Side-chain swaps in a minibinder against a Bacteroidales DUF1896 protein

The site on this DUF1896 domain-containing protein from Bacteroidales poses a problem of mixed chemistry. Its largely helical surface sets aliphatic and aromatic side chains among charged and hydroxyl-bearing ones, so a binder must cover nonpolar carbon while accommodating the polar groups beside it. All structures and binding changes described here are computed predictions, not experimental observations.

Target sequence: MATKTKTTVIELSYFRLSLLSYLRDTHPDKATDHNFIAVRGDAAAETYSQAIKAGHTHDYAEEASSKVLYEGLYFSTYRTLVTILWEEFSEEIPPSQAEGIAMELLPCLTGTIQKYSLSDDFADTPEYNQFYTELTGEIQILLENGL

Starting binder, 74 residues: SPMSEAQEALIELVGQLEEAAEEIPDDFEREFVERVVDMFNNLASDGDPENLEYAFDMAQFLLEEYQREIEANQ

Predicted starting complex, target first:
């Protein structure tokens, strides 16, 4: 009976690619940070291997690994900006351009974003409504000034 | 629009990985490879040059490891 003593190449690839795919959609500013992806992906893969070695099911191991993989990444300011552009600025901005414009807005809105503690459950807090409203007002000003 | 050379290269490499995966005896390892192949195919169709380069490097490394394992077994 042989117990695997290290993470397999396929597990490393799976978790790194899973994180890359997620970041492209939710944190595109991090999607090009290949060192971050490798470090976090490898930590998740190690969690998976340790769970299996400890006798847990593959479903349990995958769940534990997902928590490691996505920690601190469940809330996305980028996706919030895309949502604001779709819901509040649909007459000014074609919906197909919202993702590109949100990427351009992120560095412009750092001052406002920094005022909030963006935890993984932030979207479920009352502070989210203030965040959404303040960003909407800031975006209106930026669009009027010719972003 | 036409696929880039990078997209075509990744698709070809992933096809080789798919073929190598058919010989994997372990059900869970084979399942992981199948998921990885799906993710590579999605990245290939997306066409983002920076992601394609990263994906190609990972796919090439993975294929080389499986080719080495196949040679070692027979």
């Amino acid at each position: 009976m042989a117990t695997k003593t290290k993470t397999t190449v396929i597990e490393l690839s799976y978790f790194r690619l899973s994180l890359l795919s997620y970041l492209r959609d939710t944190h595109p500013d991090k999607a090009t940070d290949h060192n971050f992806i490798a470090v976090r992906g490898d930590a998740a893969a190690e969690t998976y291997s340790q769970a299996i070695k400890a006798g847990h099911t593959h479903d349990y191991a995958e769940e534990a690994s997902s928590k490691v993989l996505y920690e601190g990444l469940y809330f996305s300011t980028y996706r919030t900006l895309v949502t604001i552009l779709w819901e509040e600025f649909s007459e000014e901005i074609p919906p197909s351009q919202a993702e590109g414009i949100a990427m351009e807005l992120l560095p412009c809105l750092t001052g406002t974003i920094q005022k909030y503690s963006l935890s993984d459950d932030f979207a479920d807090t009352p502070e989210y409504n203030q965040f959404y409203t303040e960003l909407t007002g800031e975006i209106q000003i930026l669009l009027e000034n010719g972003l | 629009s036409p696929m880039s050379e990078a997209q075509e290269a990744l698709i070809e490499l992933v096809g080789q990985l798919e073929e190598a995966a058919e010989e994997i005896p372990d059900d869970f390892e084979r399942e992981f490879v199948e998921r990885v192949v799906d993710m590579f195919n999605n990245l290939a169709s997306d066409g983002d040059p920076e992601n394609l380069e990263y994906a190609f490097d990972m796919a090439q490394f993975l294929l080389e490891e499986y080719q080495r394992e196949i040679e070692a077994n027979q």

The binder meets the target mainly through its second and third helices. Each trial makes one or two swaps in the parent, the best design up to that point, and is judged against it. Swapped residues always belong to the binder, and the residues they touch belong to the target.

Trial 1 makes Glu29Met/Phe32Tyr in the second helix. Glu29 only grazes target Ile10, while Phe32 lies against Ile10, Glu11, Tyr14 and Tyr48. Predicted binding is far weaker, and the pair is discarded. No reliable binding pose emerges, so there are no new contacts to read. The added hydroxyl may fit poorly in the enclosed space around position 32, but the loss of Glu29 could also be responsible.

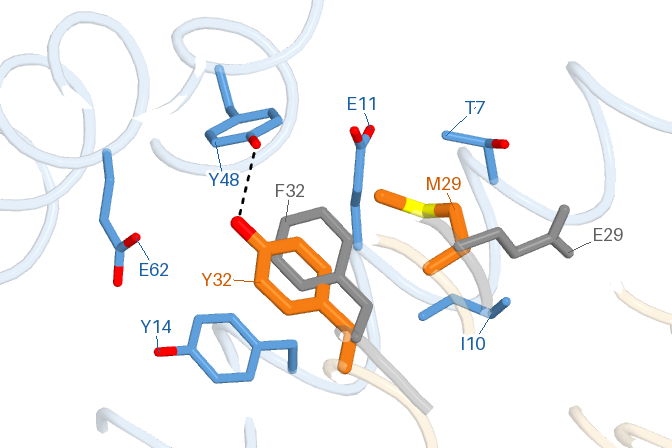
Phe32Tyr and Glu29Met near target Ile10, Glu11, Tyr14 and Tyr48, with old side chains in gray, new ones in orange and target residues in blue. These views use one predicted model apiece and draw its polar contacts as dashes; the text counts only contacts that most of the models share.

Trial 2 is Phe40Ile, at a second-helix position whose ring rests on target Leu17. The variant comes out far behind in the prediction and is dropped. Again the model cannot place the binder with confidence. Isoleucine is also hydrophobic, so shape is the likely issue: a shorter side chain that branches near the backbone may not fill the space the ring occupied.

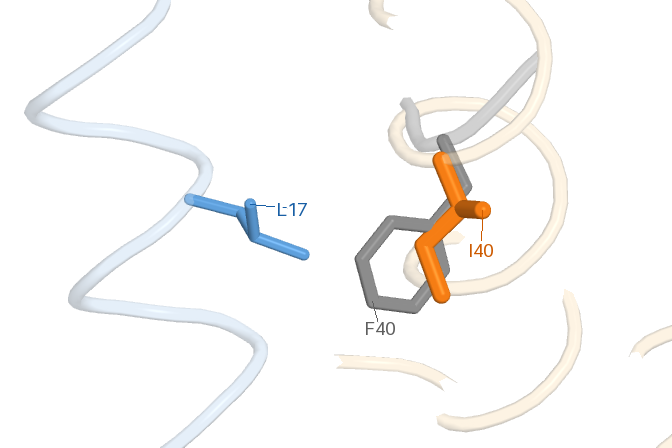
Phe40Ile beside target Leu17.

Trial 3 tests Met39Phe one residue earlier, where the methionine contacts target Tyr14, Leu17 and Ser18. The swap is expected to hurt and is not kept. Phenylalanine touches the same residues, so the contacts alone do not explain the decline. A broad, rigid ring may simply be too bulky here.

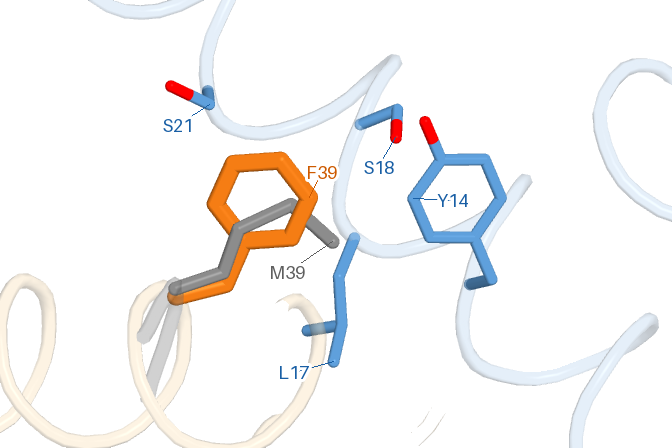
Met39Phe with target Tyr14, Leu17, Ser18 and Ser21.

Trial 4 makes Met39Ile/Gly47Ala, replacing the same methionine and a loop glycine that has no lasting contact with the target. The modelled interface improves, and this design becomes the parent. Ile39 keeps the contacts with Tyr14, Leu17 and Ser18, and Ala47 stays clear of the target. Elsewhere, binder Asn42 gains a hydrogen bond to target Arg24, and binder Met58 reaches target Ser13. A compact aliphatic group may seat better at 39, or alanine may steady the loop; the two effects cannot be separated.

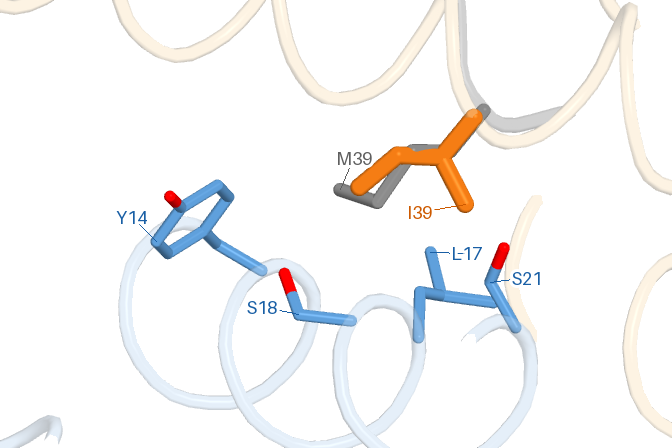
Met39Ile with target Tyr14, Leu17, Ser18 and Ser21.

Trial 5 combines Asp46Glu/Phe61His. Asp46, in the loop, forms a salt bridge with target Arg24, and Phe61, in the third helix, leans on target Val9. Predicted binding is about the same, so the parent stands. Glu46 preserves the salt bridge, whereas His61 has no steady partner and binder Met58 loses touch with target Ser13. The arginine seems to accept either length of acid, and the ring's contact with Val9 appears to matter little.

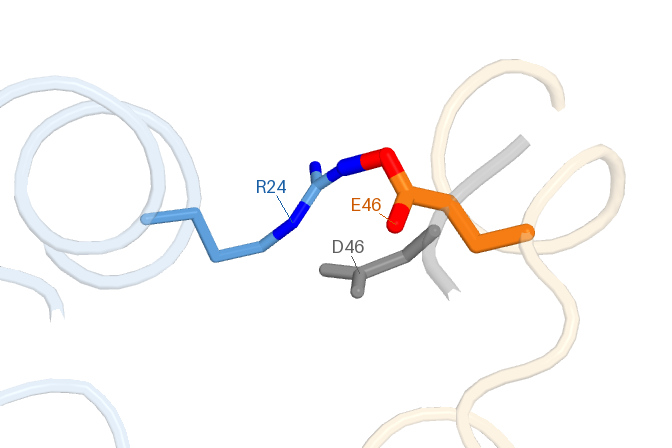
Asp46Glu beside target Arg24.

Trial 6 makes Glu50Ile/Glu65Gln in the third helix. Glu50 brushes target Thr32 and His34, and Glu65 rests against target Val9. The pair comes out level with the parent and is set aside. Ile50 settles onto Thr32, and Gln65 still touches Val9. Neither charge seems essential, and the added nonpolar contact at the edge of the site brings no evident net gain.

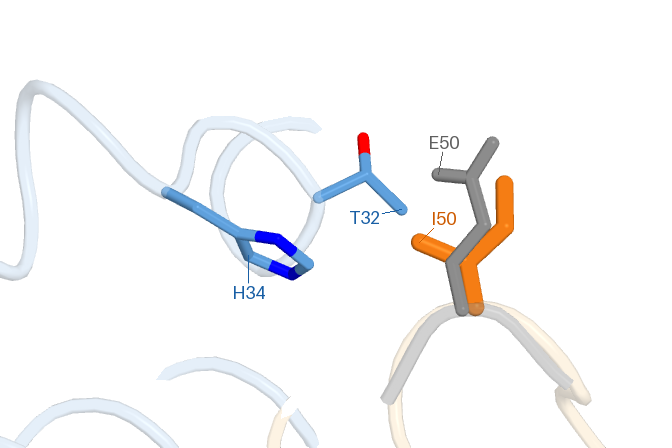
Glu50Ile near target Thr32 and His34.

Trial 7 introduces Arg35Glu/Asp48Glu. Arg35, in the second helix, lies along target Tyr14 and forms a salt bridge with target Glu62, while loop residue Asp48 just reaches target Thr32. The combination is predicted to diminish binding and is not adopted. Glu35 still touches Tyr14 but loses the salt bridge, and Glu48 makes no consistent contact. Placing one acid near another is the likelier cause, although the charge reversal is not tested alone.

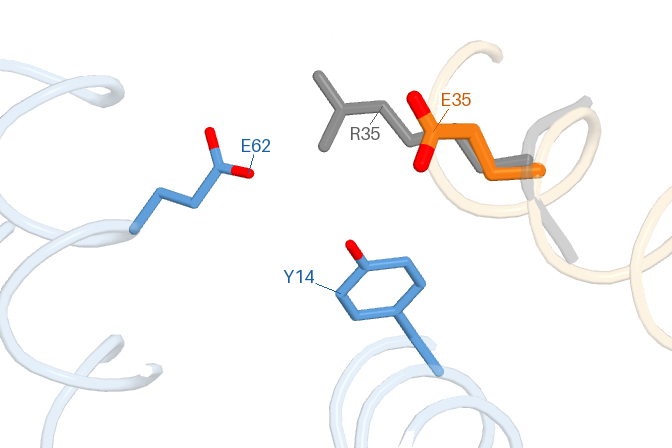
Arg35Glu with target Tyr14 and Glu62.

Trial 8 makes Phe40Met/Met58Trp. Phe40 sits on target Leu17, and Met58, in the third helix, spans Ser13, Arg16 and Leu17. The prediction barely moves, and the parent is retained. Met40 holds on to Leu17, while Trp58 adds Leu12 to the methionine's partners. Binder Tyr54 and Tyr66 gain contacts with target Leu17 and Ile10, respectively, but binder Val36 leaves Ile10 and binder Glu65 leaves Val9. Gains and losses may cancel. Unbranched methionine may also reach where isoleucine could not at 40, though the tryptophan could be masking a cost.

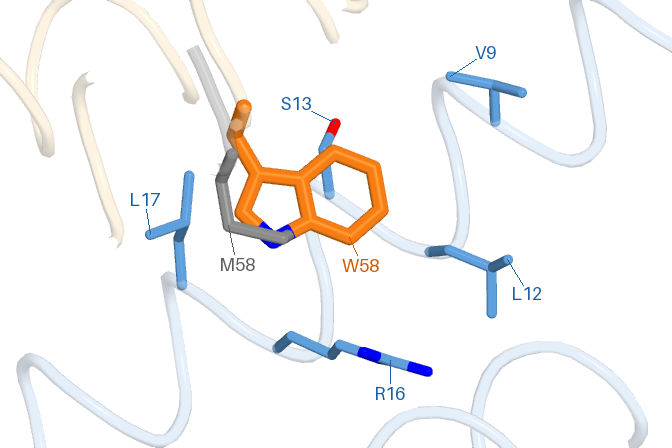
Met58Trp with target Val9, Leu12, Ser13, Arg16 and Leu17.

Trial 9 is Tyr54His/Phe61Met, both in the third helix. Tyr54 covers target Leu20, His34 and Ile37, and Phe61 touches Val9. The modelled interface deteriorates sharply, and the swaps are abandoned. His54 retains only His34, and Met61 merely skims Ser13. Binder Tyr66 gains a contact with target Ile10 as binder Val36 loses one. Since histidine was tolerated at 61 in trial 5, suspicion falls mostly on position 54, where the smaller, more polar ring leaves Leu20 and Ile37 less covered.

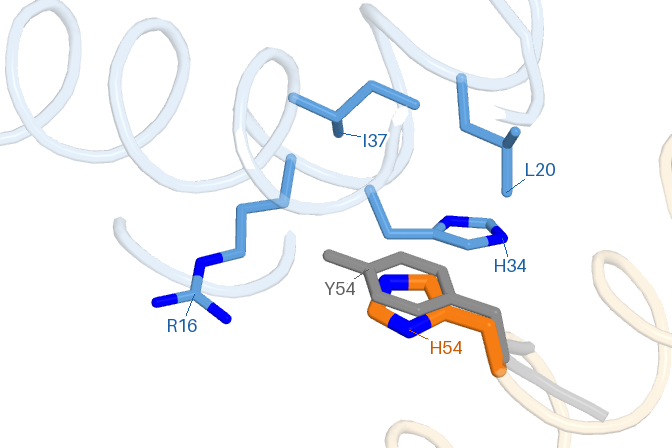
Tyr54His with target Arg16, Leu20, His34 and Ile37.

Trial 10 tests Phe28Val, early in the second helix, where the phenylalanine meets target His58. Predicted binding is stronger, and the swap is carried forward in the new parent. Val28 still touches His58, and farther along the helix binder Val36 now contacts target Leu17. Removing bulk at this end may let the helix settle more closely against the target.

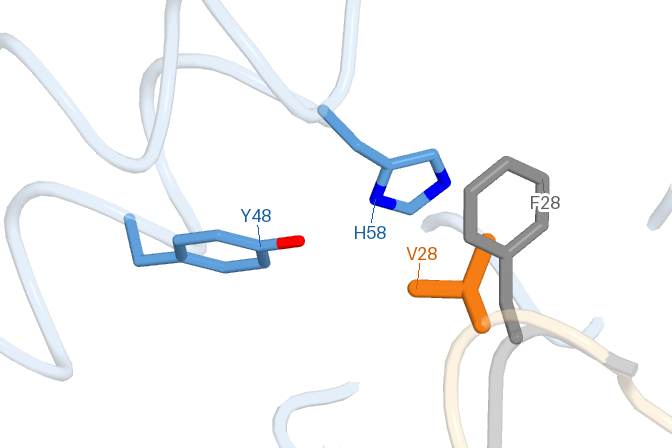
Phe28Val near target Tyr48 and His58.

Trial 11 is Phe61Tyr, which adds a hydroxyl to the ring lying on target Val9. It is expected neither to help nor to hurt, and Phe61 stays. The tyrosine makes the same contact, and its hydroxyl presumably remains in solvent.

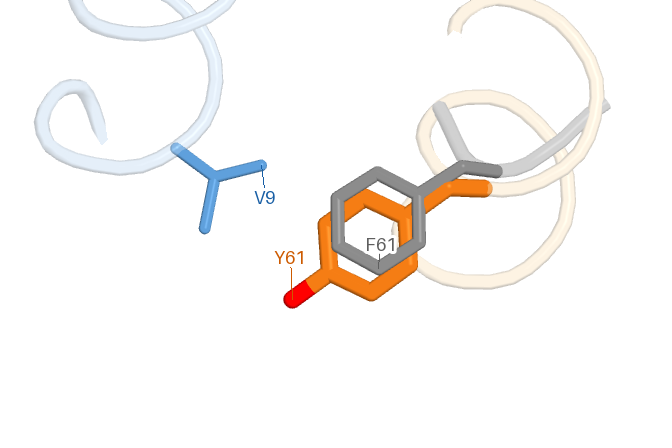
Phe61Tyr beside target Val9.

Trial 12 makes Arg35Lys/Met58Glu. Arg35 pairs with target Glu62 and lies on Tyr14, while Met58 contacts Ser13, Arg16 and Leu17. The design comes out ahead in the prediction and takes over as the parent. Lys35 keeps both of the arginine's interactions. Glu58 hydrogen-bonds to Ser13 and lies against Ser13 and Leu17, although it no longer rests on Arg16, and binder Leu62 loses its contact with target Val9. Giving the serine hydroxyl a partner while still covering Leu17 is a plausible benefit, but the lysine may share the credit.

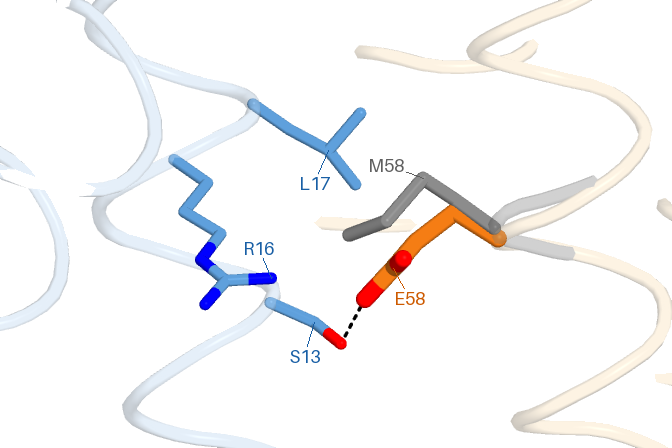
Met58Glu with target Ser13, Arg16 and Leu17.

Trial 13 is Glu65Ala, at a residue with no steady target contact in the present parent. Predicted binding is essentially unchanged, and the swap is not taken up. Ala65 grazes target Val9 and binder Leu62 regains its contact there, while binder Glu69 loses a salt bridge to target Lys6. The side chain at 65 appears largely dispensable.

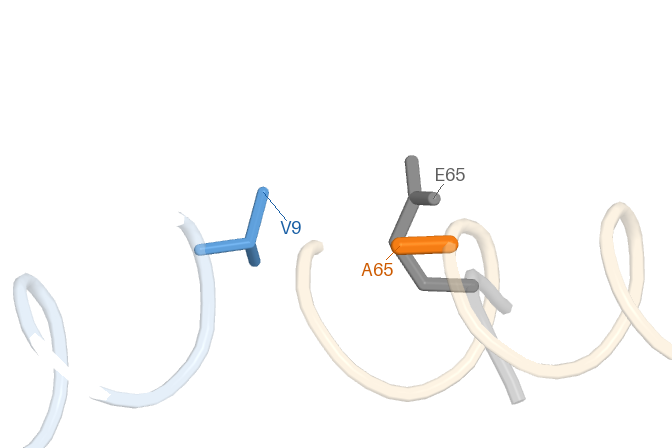
Glu65Ala beside target Val9.

Trial 14 combines Phe32Met/Leu43Asn in the second helix. Phe32 sits among target Ile10, Glu11, Tyr14 and Tyr48, and Leu43 lies on Leu20 and Arg24. The pair is predicted to diminish binding greatly and is discarded. Met32 keeps the ring's partners, but Asn43 only skims Leu17, Leu20, Ser21 and Arg24. Binder Asn42 and Asn51 gain hydrogen bonds to target Arg24 and His34, and binder Tyr54 reaches Ile37. Meanwhile binder Val36, Glu50 and Glu58 lose their packing against target Leu17, Thr32 and Ser13, respectively. The new polar bonds probably cannot repay the looser nonpolar fit.

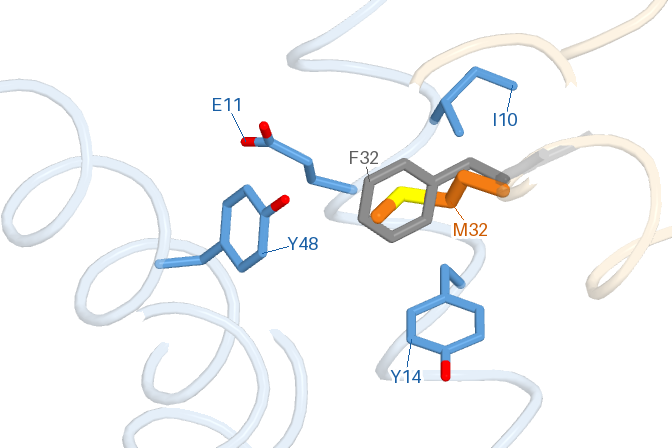
Phe32Met among target Ile10, Glu11, Tyr14 and Tyr48.

Trial 15 makes Leu62Ala/Glu65Ala in the third helix. Leu62 contacts target Ile10 and Ser13, while Glu65 has no steady partner. The variant falls far behind in the prediction, leaving the parent in place. Ala62 scarcely reaches Val9, Ile10 and Ser13, and Ala65 touches Val9. Binder Glu58 gains a salt bridge to target Arg16 and binder Tyr54 meets Ile37, but binder Glu29, Phe32 and Val36 lose contacts with target Lys6, Ile10 and Leu17, respectively. Because Glu65Ala alone made little difference in this parent, the loss points to Leu62Ala, which probably leaves a gap over Ile10 and unsettles the neighboring helix.

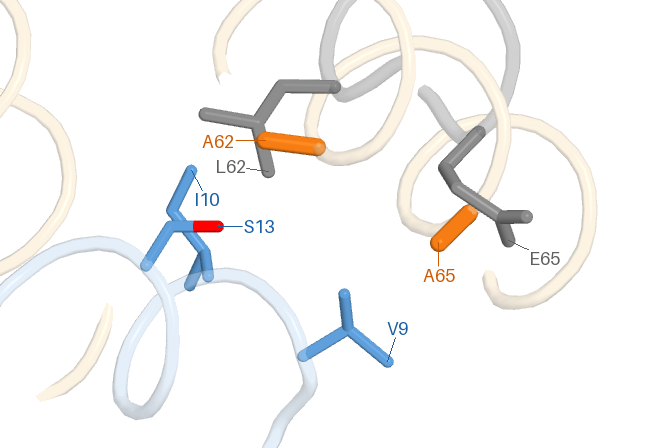
Leu62Ala and Glu65Ala with target Val9, Ile10 and Ser13.

Trial 16 is Leu43Asn/Arg68Glu. Leu43 covers target Leu20 and Arg24, and Arg68, in the third helix, makes no lasting contact. Predicted binding is weaker, and neither swap is kept. Asn43 touches Leu20 and hydrogen-bonds to Arg24, while Glu68 stays off the target. Binder Asn42 and Asn51 gain the same hydrogen bonds as in trial 14, Asn51 also meets target Leu20, and the same packing by binder Val36, Glu50 and Glu58 is lost. The repeated pattern suggests that an amide is a poor substitute for leucine at 43. The steeper decline in trial 14 hints at a further cost from Phe32Met, although neither trial isolates a swap.

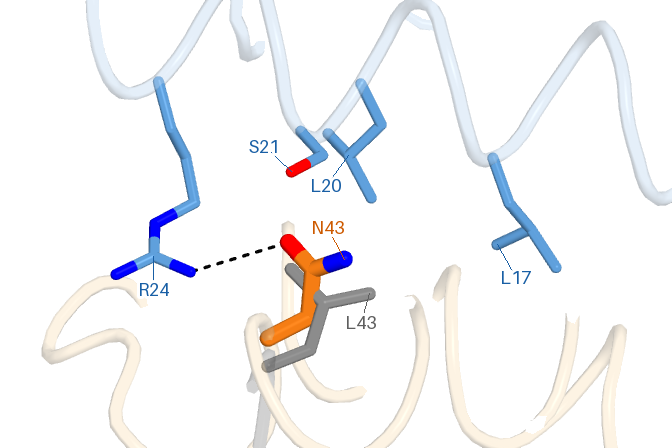
Leu43Asn with target Leu17, Leu20, Ser21 and Arg24.

Trial 17 tests Phe61Ile, again replacing the ring that lies on target Val9. The modelled interface is about as good as before, and the parent remains. Ile61 has no steady contact, and binder Glu58 trades its packing on target Ser13 for a salt bridge with Arg16. This supports the view that position 61 contributes little.

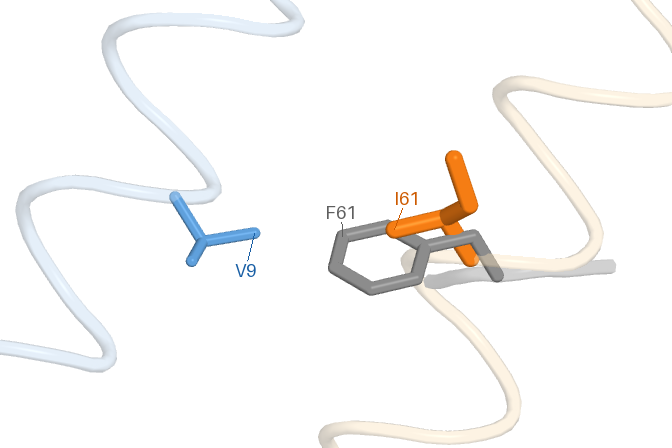
Phe61Ile beside target Val9.

The best design overall is the parent established in trial 12, which carries Phe28Val/Arg35Lys/Met39Ile/Gly47Ala/Met58Glu. Its interface is modelled with confidence, and its predicted binding is far stronger than that of the starting binder.

Final binder: SPMSEAQEALIELVGQLEEAAEEIPDDVEREFVEKVVDIFNNLASDADPENLEYAFDEAQFLLEEYQREIEANQ

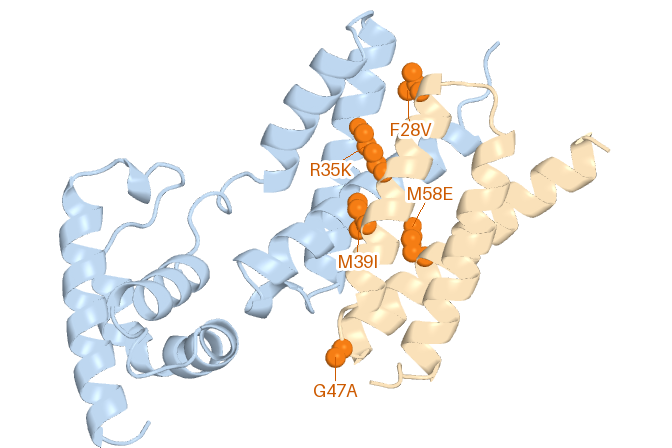
The whole final complex, with the target in pale blue, the binder in pale orange and the side chains that differ from the start as orange spheres.

The predictions favor a binder that closely covers the target's nonpolar stripe of Ile10, Tyr14, Leu17 and Leu20. In the binder, that means Phe32 against Ile10 and Tyr14, Leu62 over Ile10, a long hydrophobic side chain such as Phe40 on Leu17, and Leu43 and Tyr54 over Leu20. The evidence is most direct for positions 40 and 62, and rests on paired swaps for the others. Compact aliphatic side chains are preferred to phenylalanine at 28 and, apparently, at 39.

Around that stripe, the favored design supplies complementary polar groups: a positive charge at 35 for target Glu62, an acid at 46 for target Arg24, and a glutamate at 58 for target Ser13. Binder positions 50, 61 and 65 look permissive. The predictions argue against isoleucine at 40, phenylalanine at 39, alanine at 62 and probably an acid at 35. They also discourage replacing Phe32, or trading the nonpolar coverage at 43 and 54 for smaller, more polar side chains, even when new hydrogen bonds form.